# Fitting an antibody to telomeric repeat-binding factor 2

How does a binder cover a surface where acids, lysines and greasy side chains lie side by side? Burying a hydrophobic group usually pays, but burying a charge costs energy unless a partner replaces the water around it. That is the problem posed by the strands and loops of this site on telomeric repeat-binding factor 2 from Eubacteriales. All structures and binding effects here are computed, not measured.

The target, possibly one domain of the protein, is: MFFACGCSKEKNELNNNEINKTEIEKTQNISKFPEEIVLVDEDNLQINAISKDFVNNEGQILLKIINKSDEKFTISLDKLYFSEIEKKANLLCEIDSNSTINEYIKIEDIHSLEDLNDKIEGAFILNGNENNQYKFLFKT

The starting antibody Fv is: VH: QVQLQQSGAELVRPGTSVKVSCKASGYTFTDYQIEWIKQRPGQGLEWIGVIYPYSGIANYNEKFRVKATLTADKSSSTAYMQLSSLTSDDSAVYFCARGDYGYWGQGTLVTVSA VL: DIVMTQAAPSVPVTPGESVSISCRSSKSFDAGYPIRYLFWFLQRPGQSPQVLIYRASRRHSGVPDRFSGSGSGTAFTLRISRVEAEDVGVYYCMQEVRFPYTFGSGTRLEIK

In silico complex, binder last:
């Protein structure tokens, strides 16, 4: 499968000795978290982590954010921890009413994918119009 | 050395405004929130709100939403709290603290006197 | 708002003894997923508060190991073993689980 040719966009690519996905799922369900992790699941808001990547000495977590409400929000991150170790992370985006976006959390001081382990916790801050403000805690 | 240095004591009259400053040094100002806390003489601690210097977003205790305005100036690494329409109930020591609470300003005494 | 209750306004203690200070929240912090943004602070006379414990049980840098925090749900405890004279002051719990952040009313630790 692979090795990438130095490109920034990467496909999951291995050589021709591909592993049976059914057997991998059985084996990996013992110790691995799912590819998509639910962080927030509220009536009007869902935030899922889709993937974790390490690109150019920066950790990245891709989020899918679904705003089911009639209100536009600015979304930011309060704190982010991996295995109870705080990492500096940045998220600042806007999401329109009744819409879905994908957005990255960018995480500093990451030197390998092992730093981005599956014990994630933190909080999202949502600020809407007219001083509507919410904090959503998450822990995996 | 991380330090939060607050502006000096204020003696002011009812109905006026005051602006308290909190100058940060020894760390990257935009990496941490700044929390503001009120303590009346002989009383406990009350959370006023938080400013996120990176984004400029502030979140307030509703009790203080009309009273306090939180701002941050990235170029001077300084957070500000403005208190408006002052009354005797606003007489207190006001603290700023970094968002991890590991570093606190020394407090600013505001005295509102008729 | 989440109310943080410290039922004891003061606790007398003899130096060298151990003491526990209690804090109770009006809402559970860990119904199924324990996120415990609970802090303990000490404010000595004439000083700014200082953090002792964060995330309910983690000692802040430089805090002696005779301070420990524990608890879950609605009930939290700060334990101070082998109390020393410099431990005199007012101890506050505080939550950052939900806006607005709220402090307990404080517990004064008194020697003798």

Numbering is sequential along each chain. Binder residues carry the prefix VH or VL, and unprefixed residues belong to the target. Each mutant is made from, and compared with, the running best.

## The binding loops over the target's strands

Does VH G99->Y tend to improve or spoil binding? It is predicted to spoil it badly. The glycine, in CDR-H3, only grazes K79, and with tyrosine the antibody has no reliable placement on the target. Perhaps there is no room for a ring, or the loop needs glycine's flexibility. The glycine stays.

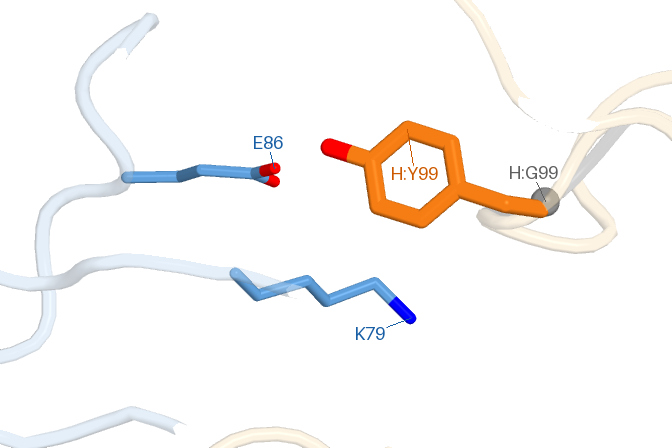
VH G99->Y is overlaid on the earlier pose near K79 and E86, with the old residue gray, the new one orange and the target's residues blue. These views use one predicted model apiece and draw its polar contacts as dashes; the description keeps to bonds found in a majority of the models.

What is the expected outcome of VL F99->I? Probably much weaker binding. This CDR-L3 phenylalanine rests against I125, Q133, Y134 and K135, whereas the mutant finds no convincing pose. Isoleucine is also hydrophobic, so the flat ring's shape and reach seem to matter, and it is retained.

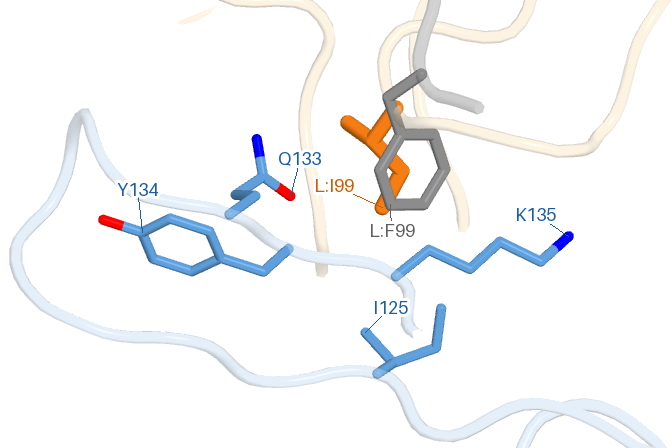
VL F99->I is shown with I125, Q133, Y134 and K135.

Would VH Y54->Q + VH I57->R be preferred over the running best? No, the starting design is predicted to bind far better. In CDR-H2, the tyrosine brushes N90, and the isoleucine lightly meets T74, S76, L92 and N127. The mutant's position is uncertain. A long, charged arginine may suit that uncharged patch poorly, but the swaps are not tested separately.

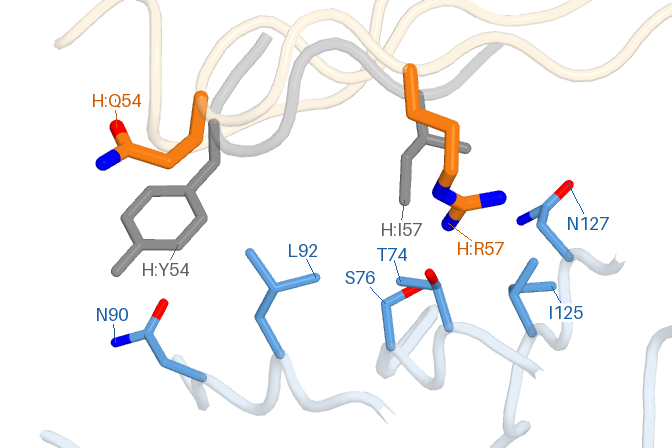
VH Y54->Q + VH I57->R is overlaid on the earlier pose near T74, S76, N90, L92 and N127.

Is VL I35->L + VL F99->L an upgrade or a downgrade? A large predicted downgrade, so it is dropped. VL I35 has no lasting target contact, while VL F99 spans I125 and Q133 through K135, and the mutant cannot be placed with confidence. Losing the ring is the likelier cause, given the isoleucine result, although the other swap may contribute.

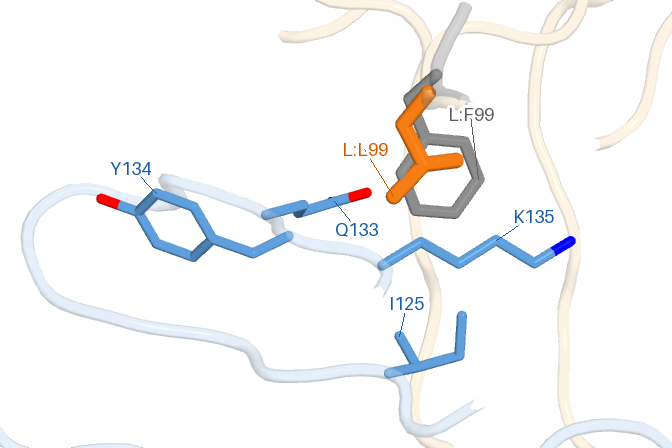
VL F99->L is shown with I125, Q133, Y134 and K135.

## CDR-L1 and CDR-H2

Is VL P34->Y affinity-enhancing, affinity-reducing or neutral? Strongly enhancing, in the prediction. The CDR-L1 proline scarcely reaches K139, but tyrosine lies against L137. Elsewhere, VL R36 gains a salt bridge to E84, while also approaching the like-charged K139, and VL R55 gains a hydrogen bond to Y81. Covering leucine with a ring plausibly helps, and removing proline may let the loop resettle. This mutant becomes the running best.

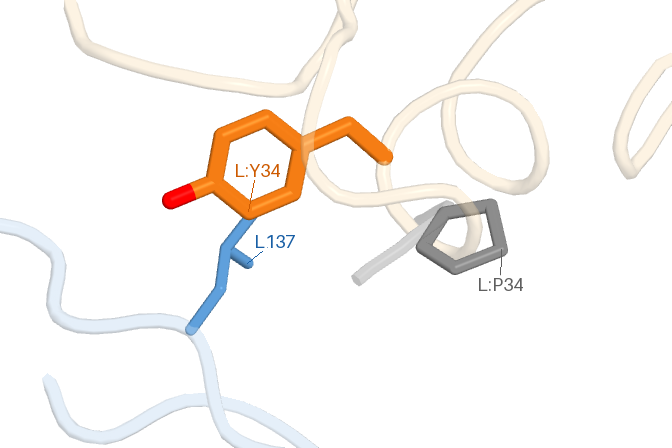
VL P34->Y is shown beside L137, with the old binder overlaid on the new pose.

Does VH N59->L improve binding or spoil it? It is expected to spoil it severely. The asparagine, in CDR-H2, hydrogen-bonds to N127 and Q133, and no dependable pose emerges with leucine. The two side chains are similar in size, which suggests that the polar amide is what counts. The asparagine remains.

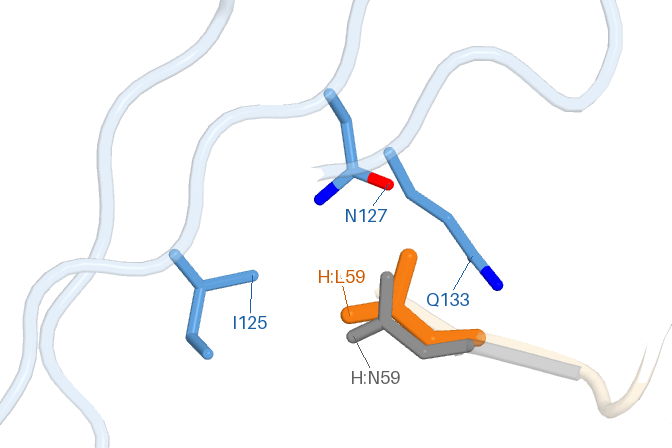
VH N59->L is overlaid on the earlier pose near I125, N127 and Q133.

What should we expect from VH S55->H? Improved binding is predicted. Serine touches L92, while the larger histidine reaches S76 as well. VH Y52 also settles against I125, although VH N59 loses its packing against Q133. The ring probably fills space that serine leaves open, with a polarity that suits this mixed patch. The swap is carried forward.

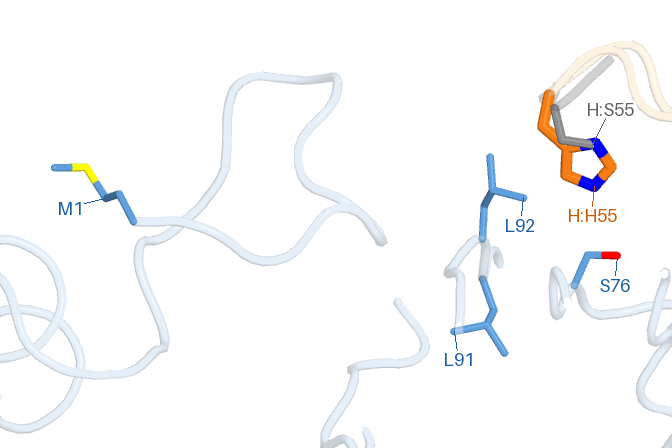
VH S55->H is shown with S76, L91 and L92.

Would VL G32->S be preferred for engaging the target? No, the two designs are predicted to bind about equally. Neither glycine nor serine makes a persistent contact from this CDR-L1 position, so the running best is unchanged.

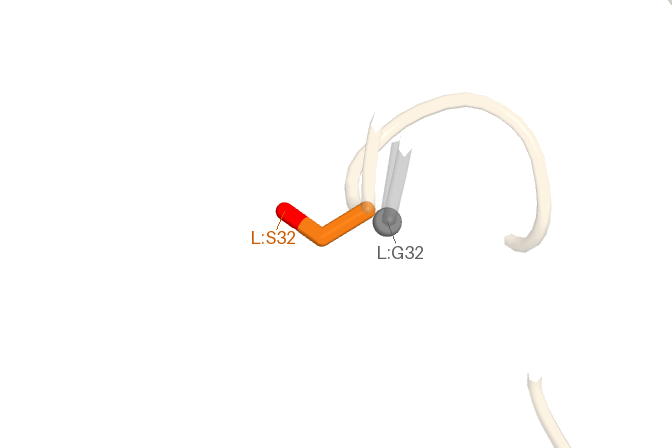
VL G32->S is shown with no target residue near enough to draw.

Is VH Y52->W + VL Y33->L a step up or down? Neither; it is a sideways move in modelled binding and is not adopted. Tryptophan keeps the I125 contact but trades a hydrogen bond to D78 for packing against it. Leucine still covers L137 and F138 but misses K139, while VH N59 regains its packing against Q133. Gains and losses may cancel, or both swaps may be mild.

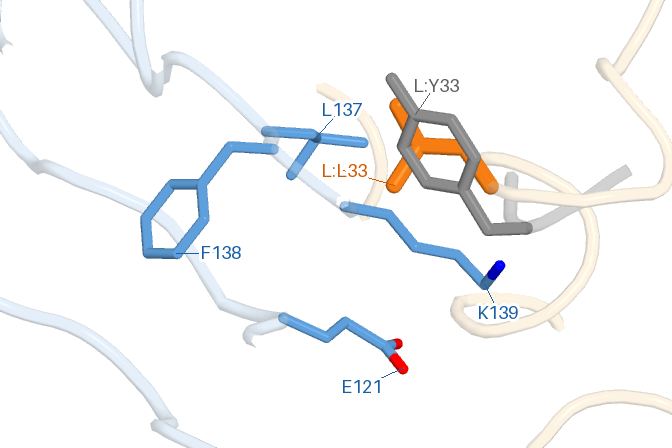
VL Y33->L is shown with E121, L137, F138 and K139.

## Around D78 and K135

How would you classify VL V97->D + VL Y101->G for affinity? It is computed to be strongly affinity-reducing and is set aside. In CDR-L3, aspartate still touches L137, but puts a charge where valine offers a hydrocarbon surface. Glycine removes tyrosine's hydrogen bond to K135, and VL R36 loses its bridge to E84. New contacts, including a salt bridge from VL E96 to K135, apparently fail to compensate. Either swap could be responsible.

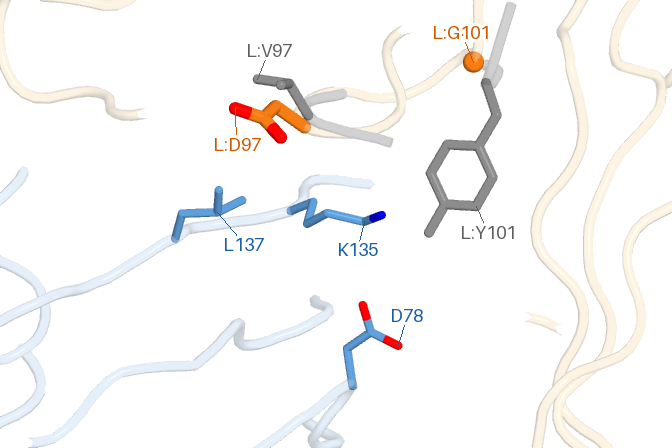
VL V97->D + VL Y101->G is shown with D78, K135 and L137.

Does VH Q33->G + VH Y54->Q tend to help or harm binding? It is predicted to help, and both swaps join the running best. Glycine gives up a hydrogen bond to D78, and the new glutamine rests on N90 as the tyrosine does by this stage, so the local contacts do not explain the gain. Across the interface, VL Y33 gains hydrogen bonds to the backbone of L137 and F138, and VL Y37 bonds to E121, suggesting that the antibody reseats. The presence of VH Y54->Q here also points suspicion at VH I57->R in the earlier pair.

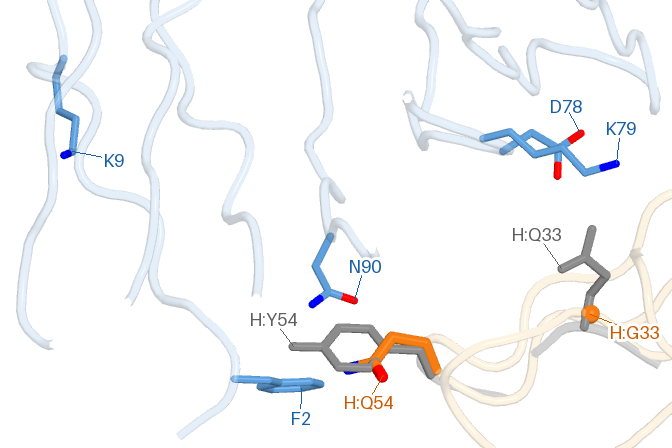
VH Q33->G + VH Y54->Q is shown with D78, K79 and N90.

## The acids E84 and E121

What is the likely effect of VL R36->M? Diminished binding is predicted. The arginine now forms salt bridges with E84 and E121 and leans on K139, whereas methionine merely touches E121. The newly gained hydrogen bonds of VL Y33 and VL Y37 also disappear. A long side chain without the positive charge seems insufficient, and arginine is kept.

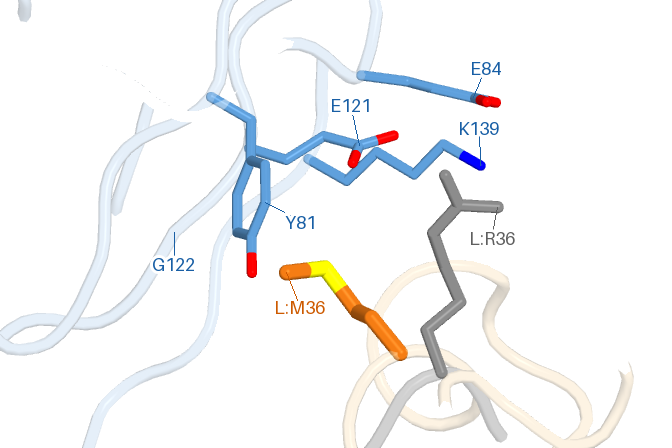
VL R36->M is shown with Y81, E84, E121 and K139.

Would VL Y37->F + VL R98->S be favored over the running best? No, its modelled binding is far weaker. Phenylalanine preserves the L137 contact but lacks the hydroxyl that bonds to E121. VL Y33 loses its bonds to the target backbone, and VH Q54 leaves N90. Neither arginine nor serine at VL 98 holds a steady contact, so the hydroxyl is the more obvious suspect, though the lost charge could act indirectly.

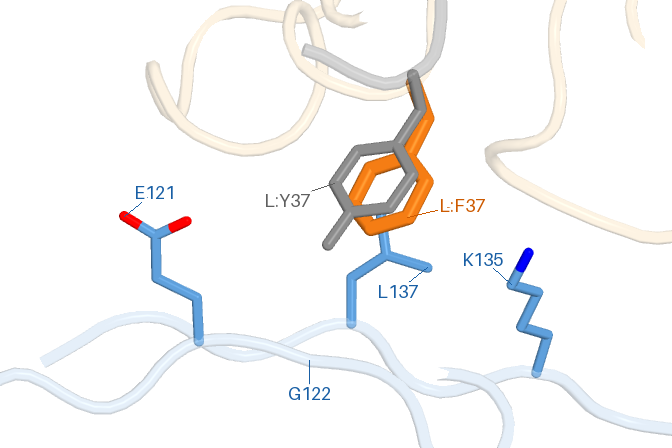
VL Y37->F is shown with E121, G122, K135 and L137.

## The loop from K88 to L92

Is VH Q54->I + VH H55->V an upgrade or a downgrade? A predicted downgrade, and it is left behind. Isoleucine loses glutamine's contact with N90, and valine keeps L92 but not S76. Hydrogen bonds from VH Y52 to D78 and from VL Y33 to the F138 backbone go too. This branched, greasy pair may be a poor match for a partly polar surface.

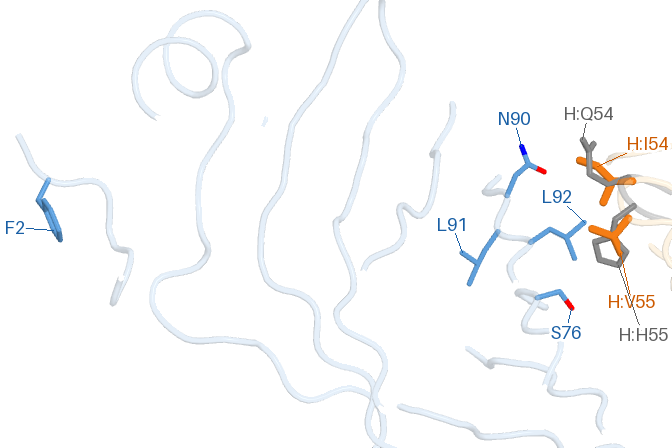
VH Q54->I + VH H55->V is shown with S76, N90, L91 and L92.

Does VH Y32->F count as enhancing, reducing or neutral for affinity? Neutral, by computation, so tyrosine stays. This CDR-H1 residue hydrogen-bonds to K88 and lies against it, while phenylalanine makes no stable contact. VH Q54 also loses N90, and VL Y101 gains packing against K135. The tyrosine's hold on K88 appears dispensable, or its loss is offset.

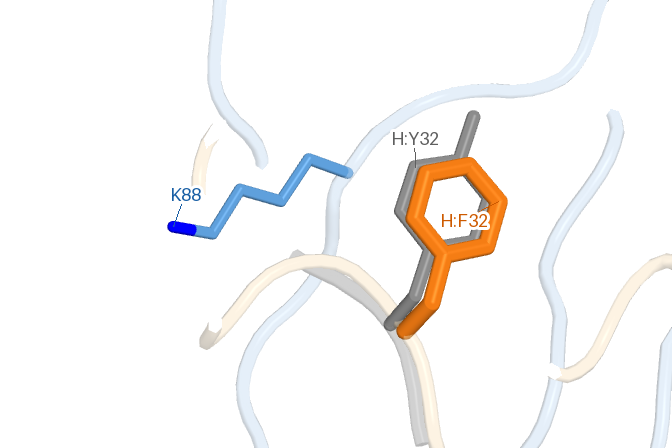
VH Y32->F is shown with K88.

## The whole interface

The overall best carries VH Q33->G + VH Y54->Q + VH S55->H + VL P34->Y. It has a confidently modelled interface and is predicted to bind far better than the start.

Its sequence is: VH: QVQLQQSGAELVRPGTSVKVSCKASGYTFTDYGIEWIKQRPGQGLEWIGVIYPQHGIANYNEKFRVKATLTADKSSSTAYMQLSSLTSDDSAVYFCARGDYGYWGQGTLVTVSA VL: DIVMTQAAPSVPVTPGESVSISCRSSKSFDAGYYIRYLFWFLQRPGQSPQVLIYRASRRHSGVPDRFSGSGSGTAFTLRISRVEAEDVGVYYCMQEVRFPYTFGSGTRLEIK

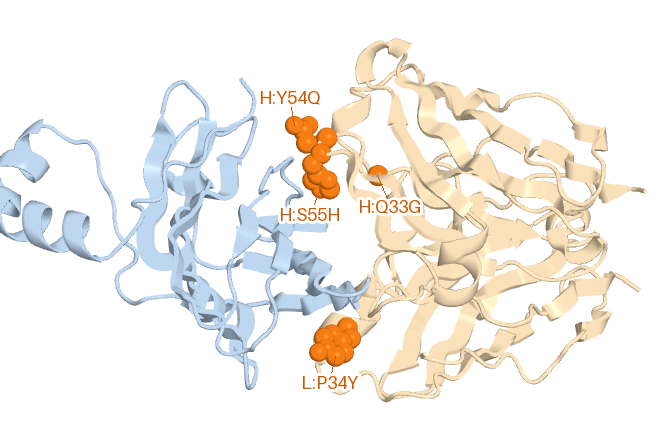
The final complex shows the target in pale blue and the binder in pale orange, with side chains that differ from the start as orange spheres.

On VL, the predictions favor aromatic rings over the target's strands: VL F99 across I125 and Q133 through K135, and VL Y34 on L137. They also favor partners for the acids, with VL R36 bridging E84 and E121 and, less certainly, the VL Y37 hydroxyl bonding to E121. VL R55 and VL R58 add salt bridges but are untested.

On VH, they favor glycine at 99, a hydrogen-bonding amide at 59, histidine at 55, and glycine at 33 together with glutamine at 54. They argue against aliphatic replacements for VL F99, VL R36 or VH N59, and against a greasy pair at VH 54 and 55. On evidence from paired swaps only, they also discourage adding charge at VH 57 or VL 97 and removing the side chain of VL Y101.